# Shaping a minibinder for a bacterial SRPBCC protein

The target is a bacterial SRPBCC domain-containing protein, and the sequence shown may be just one domain of it. Its binding site combines a helix, several strands and the loops around them.

Target sequence: MMVNTHMNHGMLTATRDVAVDQQTAFDAWSLLEHRRKWFAGPGWTEIERAQDFRVGGSEVAHGAFPDGIETIYQARYHRIDNGHRLIYDFDMTVAGQPFSVSLASAEFTPGANGTVITYIEQGIFFAPEYDAESRAKGTEGLMDQFALYVSRAFT

Starting binder, 66 residues: MSEKEKELERKLLKIKKFDNEEDKQKYLFKIMKKFPGSFFKMLRIVKKVFSDEERSFFYWVFFFIF

Predicted starting complex, target first:
């Protein structure tokens, strides 16, 4: 049992404009064949990914950092408005220990030259060294990777 | 702080010497491999010895997926 009982709560929002239509941006964000290309941090090596993309379905991303610590991301889909909105919860396990749980949404709306993606997350972070501000910094990096992937793959 | 933890801190601080993200990443991965199982210790050190702006690099690398 962890002796540390302090938990951080928080919320974060991140947006990006991408020069593709809403359906393309939605597919690139949501579907595993695209998601596995950008939803991966530096040095993280994939062990397993799986997706059952439907309301009541799930996603798994299991991998490891270079020091051998394994991470498991598990998500569950609550709402899929094709081309417009995705609502899901997810939890993270690091080295076999629960690390966080979050509720997330991604909305896809028209922008001046394509699509605006708005990602909003509410989370509970179990380690005292980690909070919503820390999560937001990583999320900005992932959003950059998403935008870059979309640019290279579809434009 | 243990001698191994002091060594880890000294090595992490050397990240400030690199001028591009790719070299910082390569160096950090080398340290991670040298100190297996040190993720939470690294996170603690980073919060202690780096500024908010400097910490963004580490949180990006450590945070992927979390």
């Amino acid at each position: 049992m962890m002796v540390n009982t302090h938990m951080n709560h928080g919320m974060l929002t991140a947006t990006r404009d991408v020069a593709v239509d809403q359906q393309t941006a939605f597919d690139a964000w949501s579907l595993l064949e695209h998601r596995r290309k950008w939803f991966a941090g530096p040095g993280w090596t994939e062990i397993e990914r799986a997706q059952d993309f439907r309301v009541g379905g799930s996603e798994v991303a299991h991998g490891a950092f270079p020091d051998g610590i394994e991470t498991i991301y598990q998500a569950r889909y609550h709402r899929i408005d094709n081309g417009h909105r995705l609502i899901y919860d997810f939890d993270m396990t690091v080295a076999g220990q629960p690390f966080s749980v979050s509720l997330a949404s991604a909305e896809f709306t028209p922008g001046a030259n394509g699509t605006v993606i708005t990602y909003i997350e509410q989370g509970i972070f179990f380690a005292p060294e980690y909070d919503a501000e820390s999560r937001a910094k990583g999320t900005e990096g992932l959003m950059d990777q998403f935008a870059l992937y979309v640019s290279r793959a579809f434009t | 702080m243990s001698e191994k933890e002091k060594e880890l801190e000294r090595k992490l601080l050397k990240i400030k010497k690199f001028d591009n993200e790719e070299d910082k990443q390569k160096y950090l991965f080398k340290i991670m491999k040298k100190f297996p199982g040190s993720f939470f210790k690294m996170l603690r050190i980073v919060k202690k010895v780096f500024s908010d702006e400097e910490r963004s690099f580490f949180y990006w690398v450590f945070f992927f997926i979390f």

The strands offer hydrophobic side chains, including the target's Phe65, Met92, Val94 and Phe99. The helix carries Glu133, Lys137 and Leu142, while the loops contribute Pro42, Asp67, Glu129 and Tyr130.

All structures here are predictions, and every verdict on binding is computed from them rather than measured. Each design applies one or more binder edits to the running best and is compared with it.

## 1. What does Phe66 to Ser do at the end of the binder?

Result: The design ranks higher, and Ser66 is carried forward. Phe66 lies against the target's Phe65, Thr71, Met92, Val94 and Phe99, with backbone hydrogen bonds to Tyr130 and Arg135. Serine keeps the target's Phe99 contact and Arg135 bond, and now both touches and hydrogen-bonds to Tyr130. Since the design improves despite giving up hydrophobic contacts, a small polar residue may let the tail settle more comfortably.

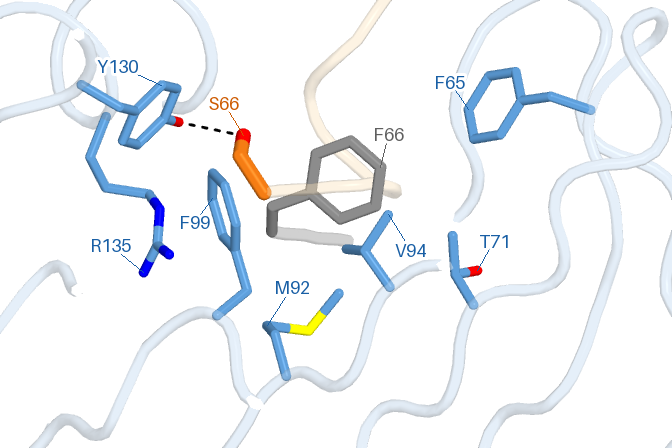
Phe66 to Ser, with the old side chain in gray, the new one in orange and target residues, including Phe99, Tyr130 and Arg135, in blue. Throughout, dashed lines are the polar contacts of just the one model drawn; the description keeps to bonds found in a majority of the models.

## 2. How does Phe35 to Met fare in a binder loop?

Result: The edit is predicted to be harmless but no improvement, so Phe35 stays. Either side chain only grazes the target's Asp67. Binder residues Ser38 and Phe39 gain backbone hydrogen bonds to that aspartate, without a matching rise in rank.

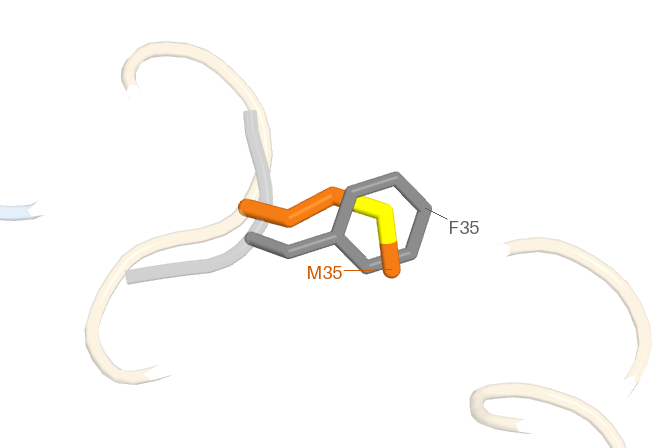
Phe35 to Met, with no target residue near enough to be drawn.

## 3. What follows from Pro36 to Glu?

Result: This design ranks far lower and is dropped. Pro36 makes only slight contact with the target's Asp67, and the variant cannot be placed reliably on the target, so its contacts are unknown. Proline may hold this loop in a useful shape, and glutamate could also repel the nearby aspartate. Both explanations are inferences.

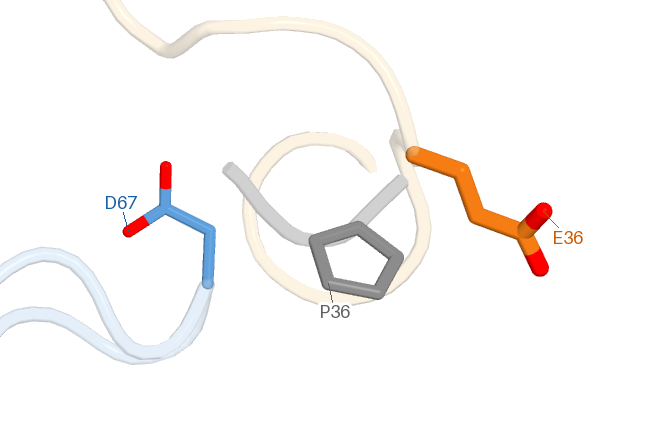
Pro36 to Glu beside the target's Asp67, with the variant laid onto the earlier design's pose.

## 4. What happens with Gln25 to Met and Met32 to Tyr together?

Result: The pair is expected to reduce affinity, and neither edit is kept. Both lie in the binder's second helix. Met25 touches the target's Pro42 just as glutamine does. Met32 reaches the target's Phe65, Pro66 and Asp67, whereas Tyr32 retains only Asp67. The binder's Trp60 also trades contact with the target's Leu142 for a hydrogen bond to Gln145. A rigid ring may fit this loop less well than flexible methionine, but the two edits cannot be judged separately.

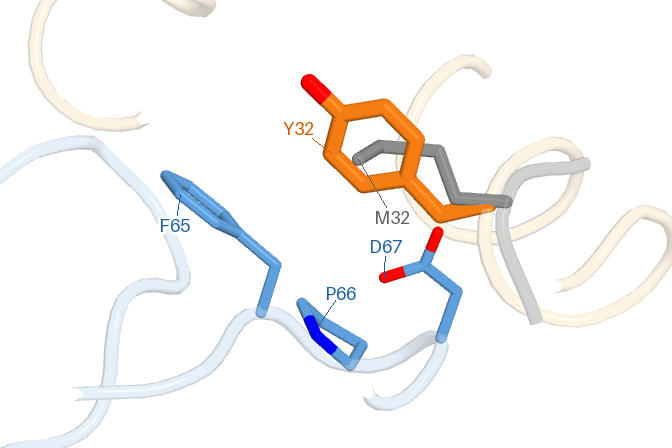
Met32 to Tyr near the target's Phe65, Pro66 and Asp67.

## 5. How does Arg44 to Gln compare in the third helix?

Result: The edit is predicted to be harmful, so Arg44 remains. Arginine rests against the target's Glu129, and glutamine keeps that contact while adding a hydrogen bond. However, the binder's Phe39 and Ser66 both lose contact with the target's Phe99, and Ser66 no longer nestles against Tyr130. Those losses, along with removing a positive charge beside an acid, probably outweigh the new bond.

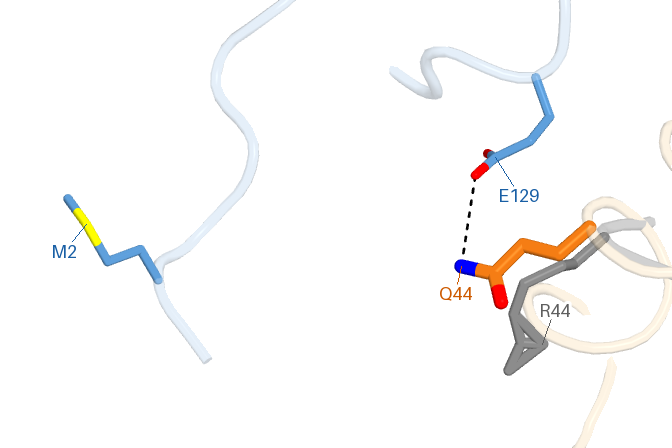
Arg44 to Gln, shown with the target's Met2 and Glu129.

## 6. What is the effect of Ser66 to Tyr?

Result: Tyrosine ranks lower, and the running best keeps serine. The final residue loses its ties to the target's Phe99, Tyr130 and Arg135, touching only Phe65 instead. A new salt bridge from the binder's Lys47 to the target's Asp131 does not make up the difference. With both phenylalanine and tyrosine trailing serine, this position seems to favor a small side chain.

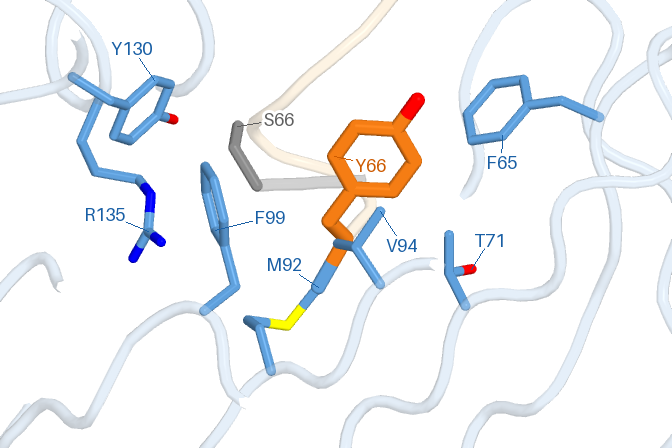
Ser66 to Tyr among target residues including Phe65, Phe99, Tyr130 and Arg135.

## 7. What does Phe63 to Ala do to the tail?

Result: The edit is expected to enhance affinity and joins the running best. Phe63 has by now shifted to lie along the target's helix at Arg135, Gly138, Thr139 and Leu142. Alanine keeps only Gly138 and Leu142. No added contact explains the gain, though a methyl group may sit against this helix with less crowding than a ring.

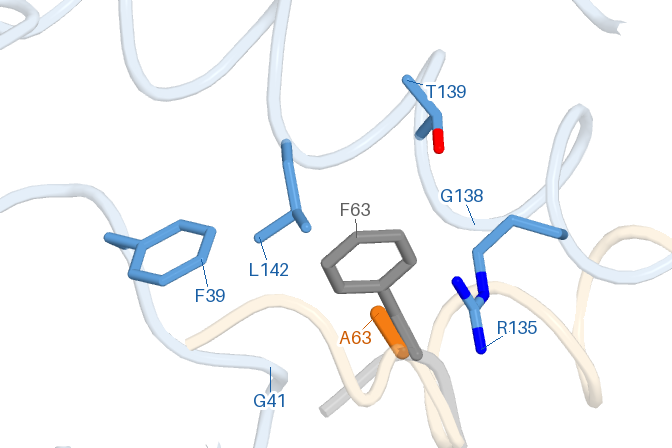
Phe63 to Ala near the target's Arg135, Gly138, Thr139 and Leu142.

## 8. How do Arg55 to Gln and Ile65 to Pro fare as a pair?

Result: Together they are predicted to be helpful, and both are carried forward. Arg55, in the fourth helix, has no consistent partner, while Gln55 touches the target's Lys137. Ile65, in the tail, by this stage only brushes the target's Met92 and Arg135. Pro65 settles among the target's Phe39, Ala40, Trp44, Ala61 and Tyr73. The binder's Arg44 and Lys47 also form salt bridges with the target's Glu129 and Asp131, respectively.

Proline's compact ring plausibly suits the aromatic pocket, and glutamine removes a positive charge near a lysine. Neither edit is tested alone, so the credit stays with the pair.

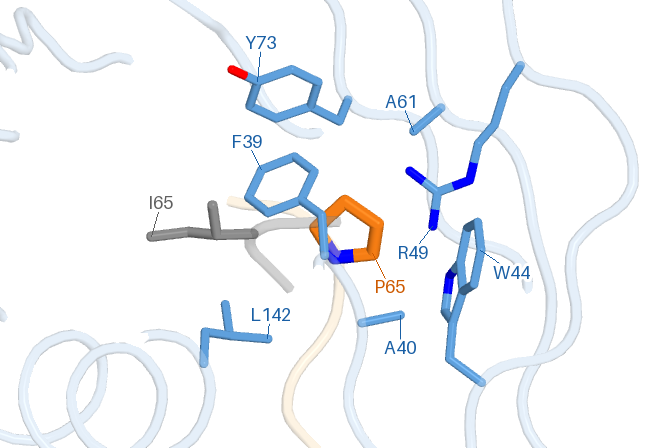
Ile65 to Pro among target residues including Phe39, Ala40, Trp44, Ala61 and Tyr73.

## 9. What comes of Phe64 to Pro?

Result: The design ranks higher and becomes the running best. Phe64 has moved onto the patch that Phe66 occupies in the starting design: the target's Phe65, Thr71, Met92, Val94 and Phe99. Proline retains Phe65, Thr71 and Met92. Nearby, the binder's Val61 gains contact with the target's Pro42 and a hydrogen bond between its backbone and that of Gly43. The binder's Trp60 bonds to the target's Gln145, although Tyr59 loses a bond to the target's Ser134. Adjacent prolines may stiffen the tail in a shape that fits the site.

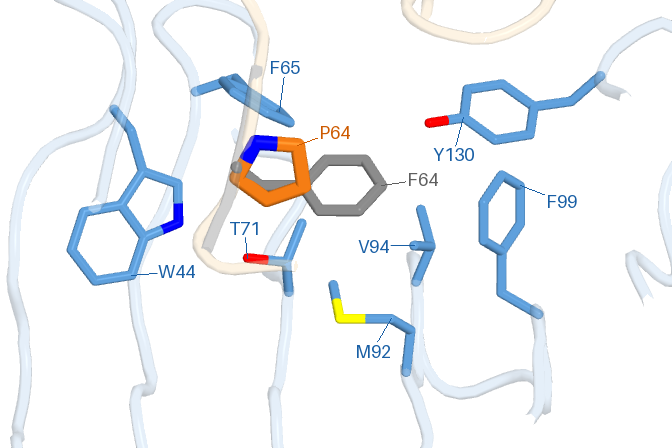
Phe64 to Pro near the target's Phe65, Thr71, Met92, Val94 and Phe99.

## 10. What happens when Asp52 to Arg reverses a charge?

Result: The ranking is about the same, and Asp52 stays. In the fourth helix, aspartate forms a salt bridge with the target's Lys137 but sits near the like-charged Glu133. Arginine bridges to Glu133 and sits near Lys137 instead. Each has an attraction offset by a repulsion, which probably explains the tie.

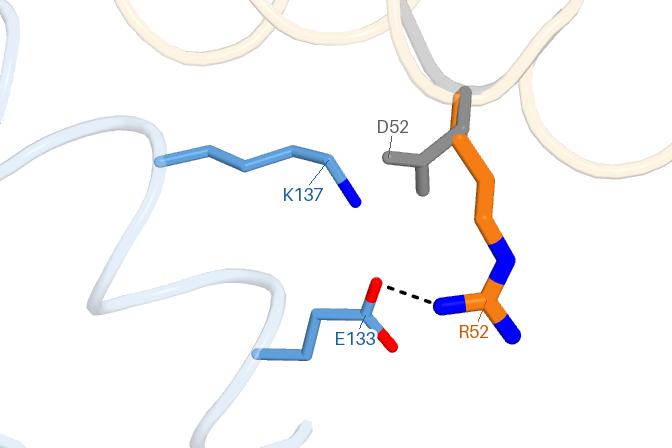
Asp52 to Arg beside the target's Glu133 and Lys137.

## 11. What does Asn20 to Asp change?

Result: Predicted affinity is essentially unchanged, and the edit is not adopted. Neither residue makes lasting contact with the target from this loop, so the added charge appears to have little to act on.

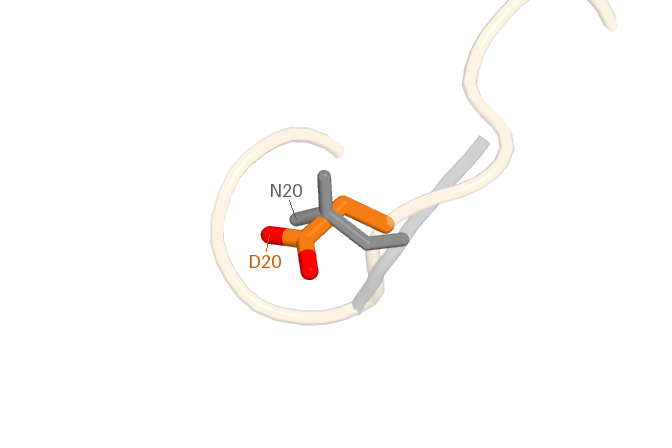
Asn20 to Asp, with no target residue close enough to appear.

## 12. How do Tyr59 to Phe and Trp60 to Arg compare?

Result: The combination is predicted to be harmless, with no clear gain, and the running best stands. In the fourth helix, Phe59 preserves tyrosine's contacts with the target's Tyr130, Ser134 and Lys137, suggesting the hydroxyl is dispensable. Arg60 keeps the target's Gly141 but loses tryptophan's contact with Pro42 and its bond to Gln145. The binder's Arg44 also loses its salt bridge. New contacts from the binder's Met32, Phe39 and Leu43 to target aromatics may compensate, though the edits could also mask each other.

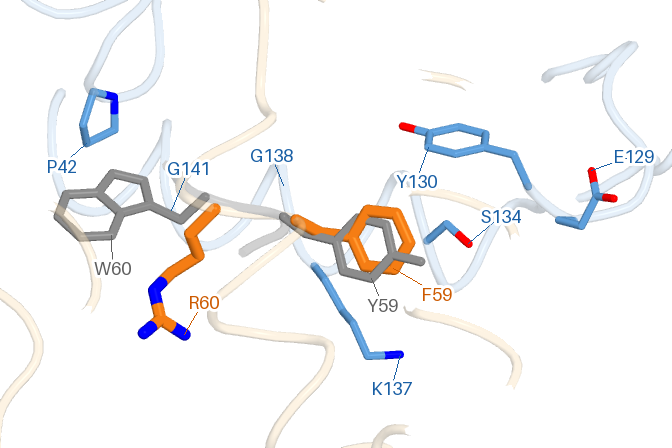
Tyr59 to Phe and Trp60 to Arg near target residues including Pro42, Tyr130, Ser134, Lys137 and Gly141.

## 13. What is the outcome of Phe40 to Leu?

Result: The two designs rank about level, so Phe40 is retained. From the third helix, phenylalanine reaches the target's Val94, Phe99 and Glu129. Leucine touches only Phe99, while the binder's Leu43 picks up the target's Tyr130. A smaller hydrophobic side chain seems sufficient here.

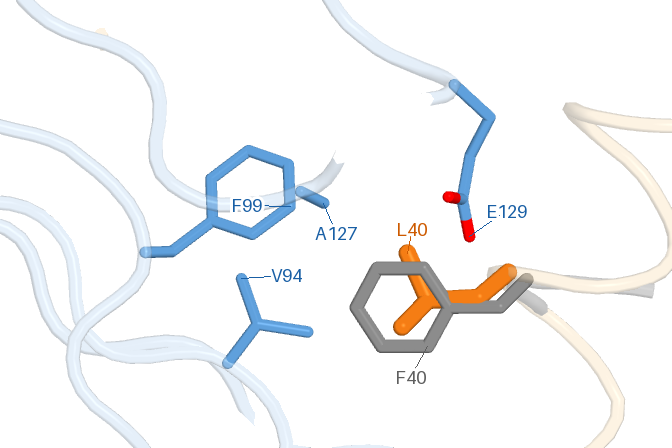
Phe40 to Leu near the target's Val94, Phe99, Ala127 and Glu129.

## 14. How does Phe29 to Ile fare in the second helix?

Result: Little change in affinity is expected, and Phe29 stays. Isoleucine keeps the contacts with the target's Gly43 and Pro66 but loses Pro42. Covering these loops apparently does not require an aromatic ring.

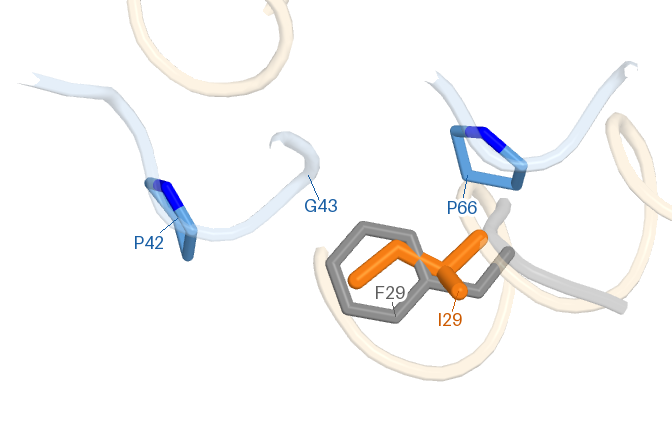
Phe29 to Ile beside the target's Pro42, Gly43 and Pro66.

## 15. What does Lys33 to Arg do?

Result: The edit is predicted to be neutral and is left out. Both side chains reach from the second helix to the target's Pro66. They are similarly long and positive, and neither forms a salt bridge with the target, so they probably do the same job.

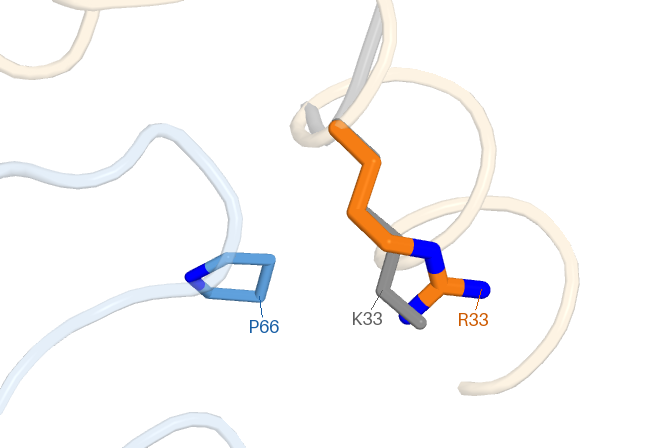
Lys33 to Arg next to the target's Pro66.

## 16. What follows from Gln55 to Pro?

Result: The design falls far below the running best and is discarded. Gln55 touches the target's Lys137, but the proline variant yields no trustworthy bound arrangement. Proline lacks the backbone hydrogen that a helix needs for bonding, so it probably distorts the fourth helix. Losing the lysine contact seems a weaker explanation, since earlier designs with Arg55 manage without it.

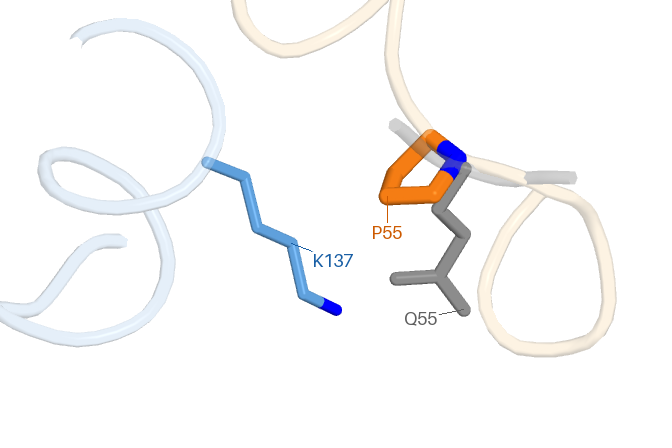
Gln55 to Pro beside the target's Lys137.

## What does this target want from a binder?

The overall best is design 9, which carries Arg55 to Gln, Phe63 to Ala, Phe64 to Pro, Ile65 to Pro and Phe66 to Ser. It ranks far above the start, and its interface is predicted with confidence.

Final sequence: MSEKEKELERKLLKIKKFDNEEDKQKYLFKIMKKFPGSFFKMLRIVKKVFSDEEQSFFYWVFAPPS

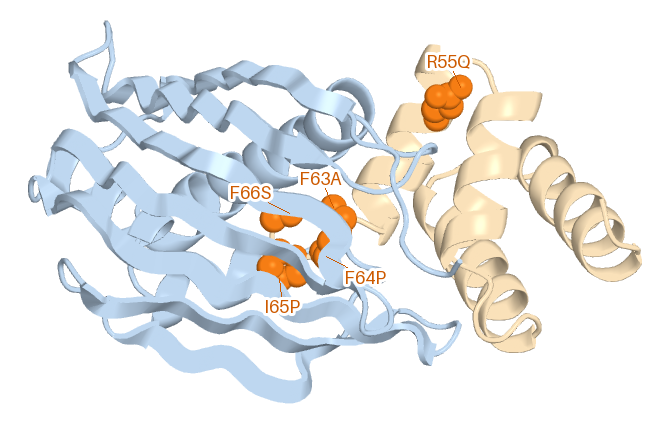
The whole final complex, with the target in pale blue, the binder in pale orange and side chains that differ from the start as orange spheres.

The predictions favor a compact binder tail over a run of bulky hydrophobic residues. Ala63 sits against the target's Leu142, Pro64 against its Phe65 and Met92, and Pro65 beside its Trp44 and Tyr73, though that last edit is tested only alongside Gln55. A small, polar Ser66 finishes the chain near the target's Met92 and Arg135.

Around the tail, the modelled interface uses hydrophobic binder residues at 29, 32, 39 and 40, with smaller replacements tolerated at 29 and 40. Either Tyr or Phe at binder position 59 lies along the target's helix. Positive side chains at 44 and 47 face the target's Glu129 and Asp131, while binder position 52 accepts either charge.

The predictions argue against aromatic rings at binder positions 63, 64 and 66, against replacing Arg44 with glutamine, and against combining Met25 with Tyr32. The largest predicted losses come from replacing the loop's Pro36 with glutamate and from putting proline into the helix at 55.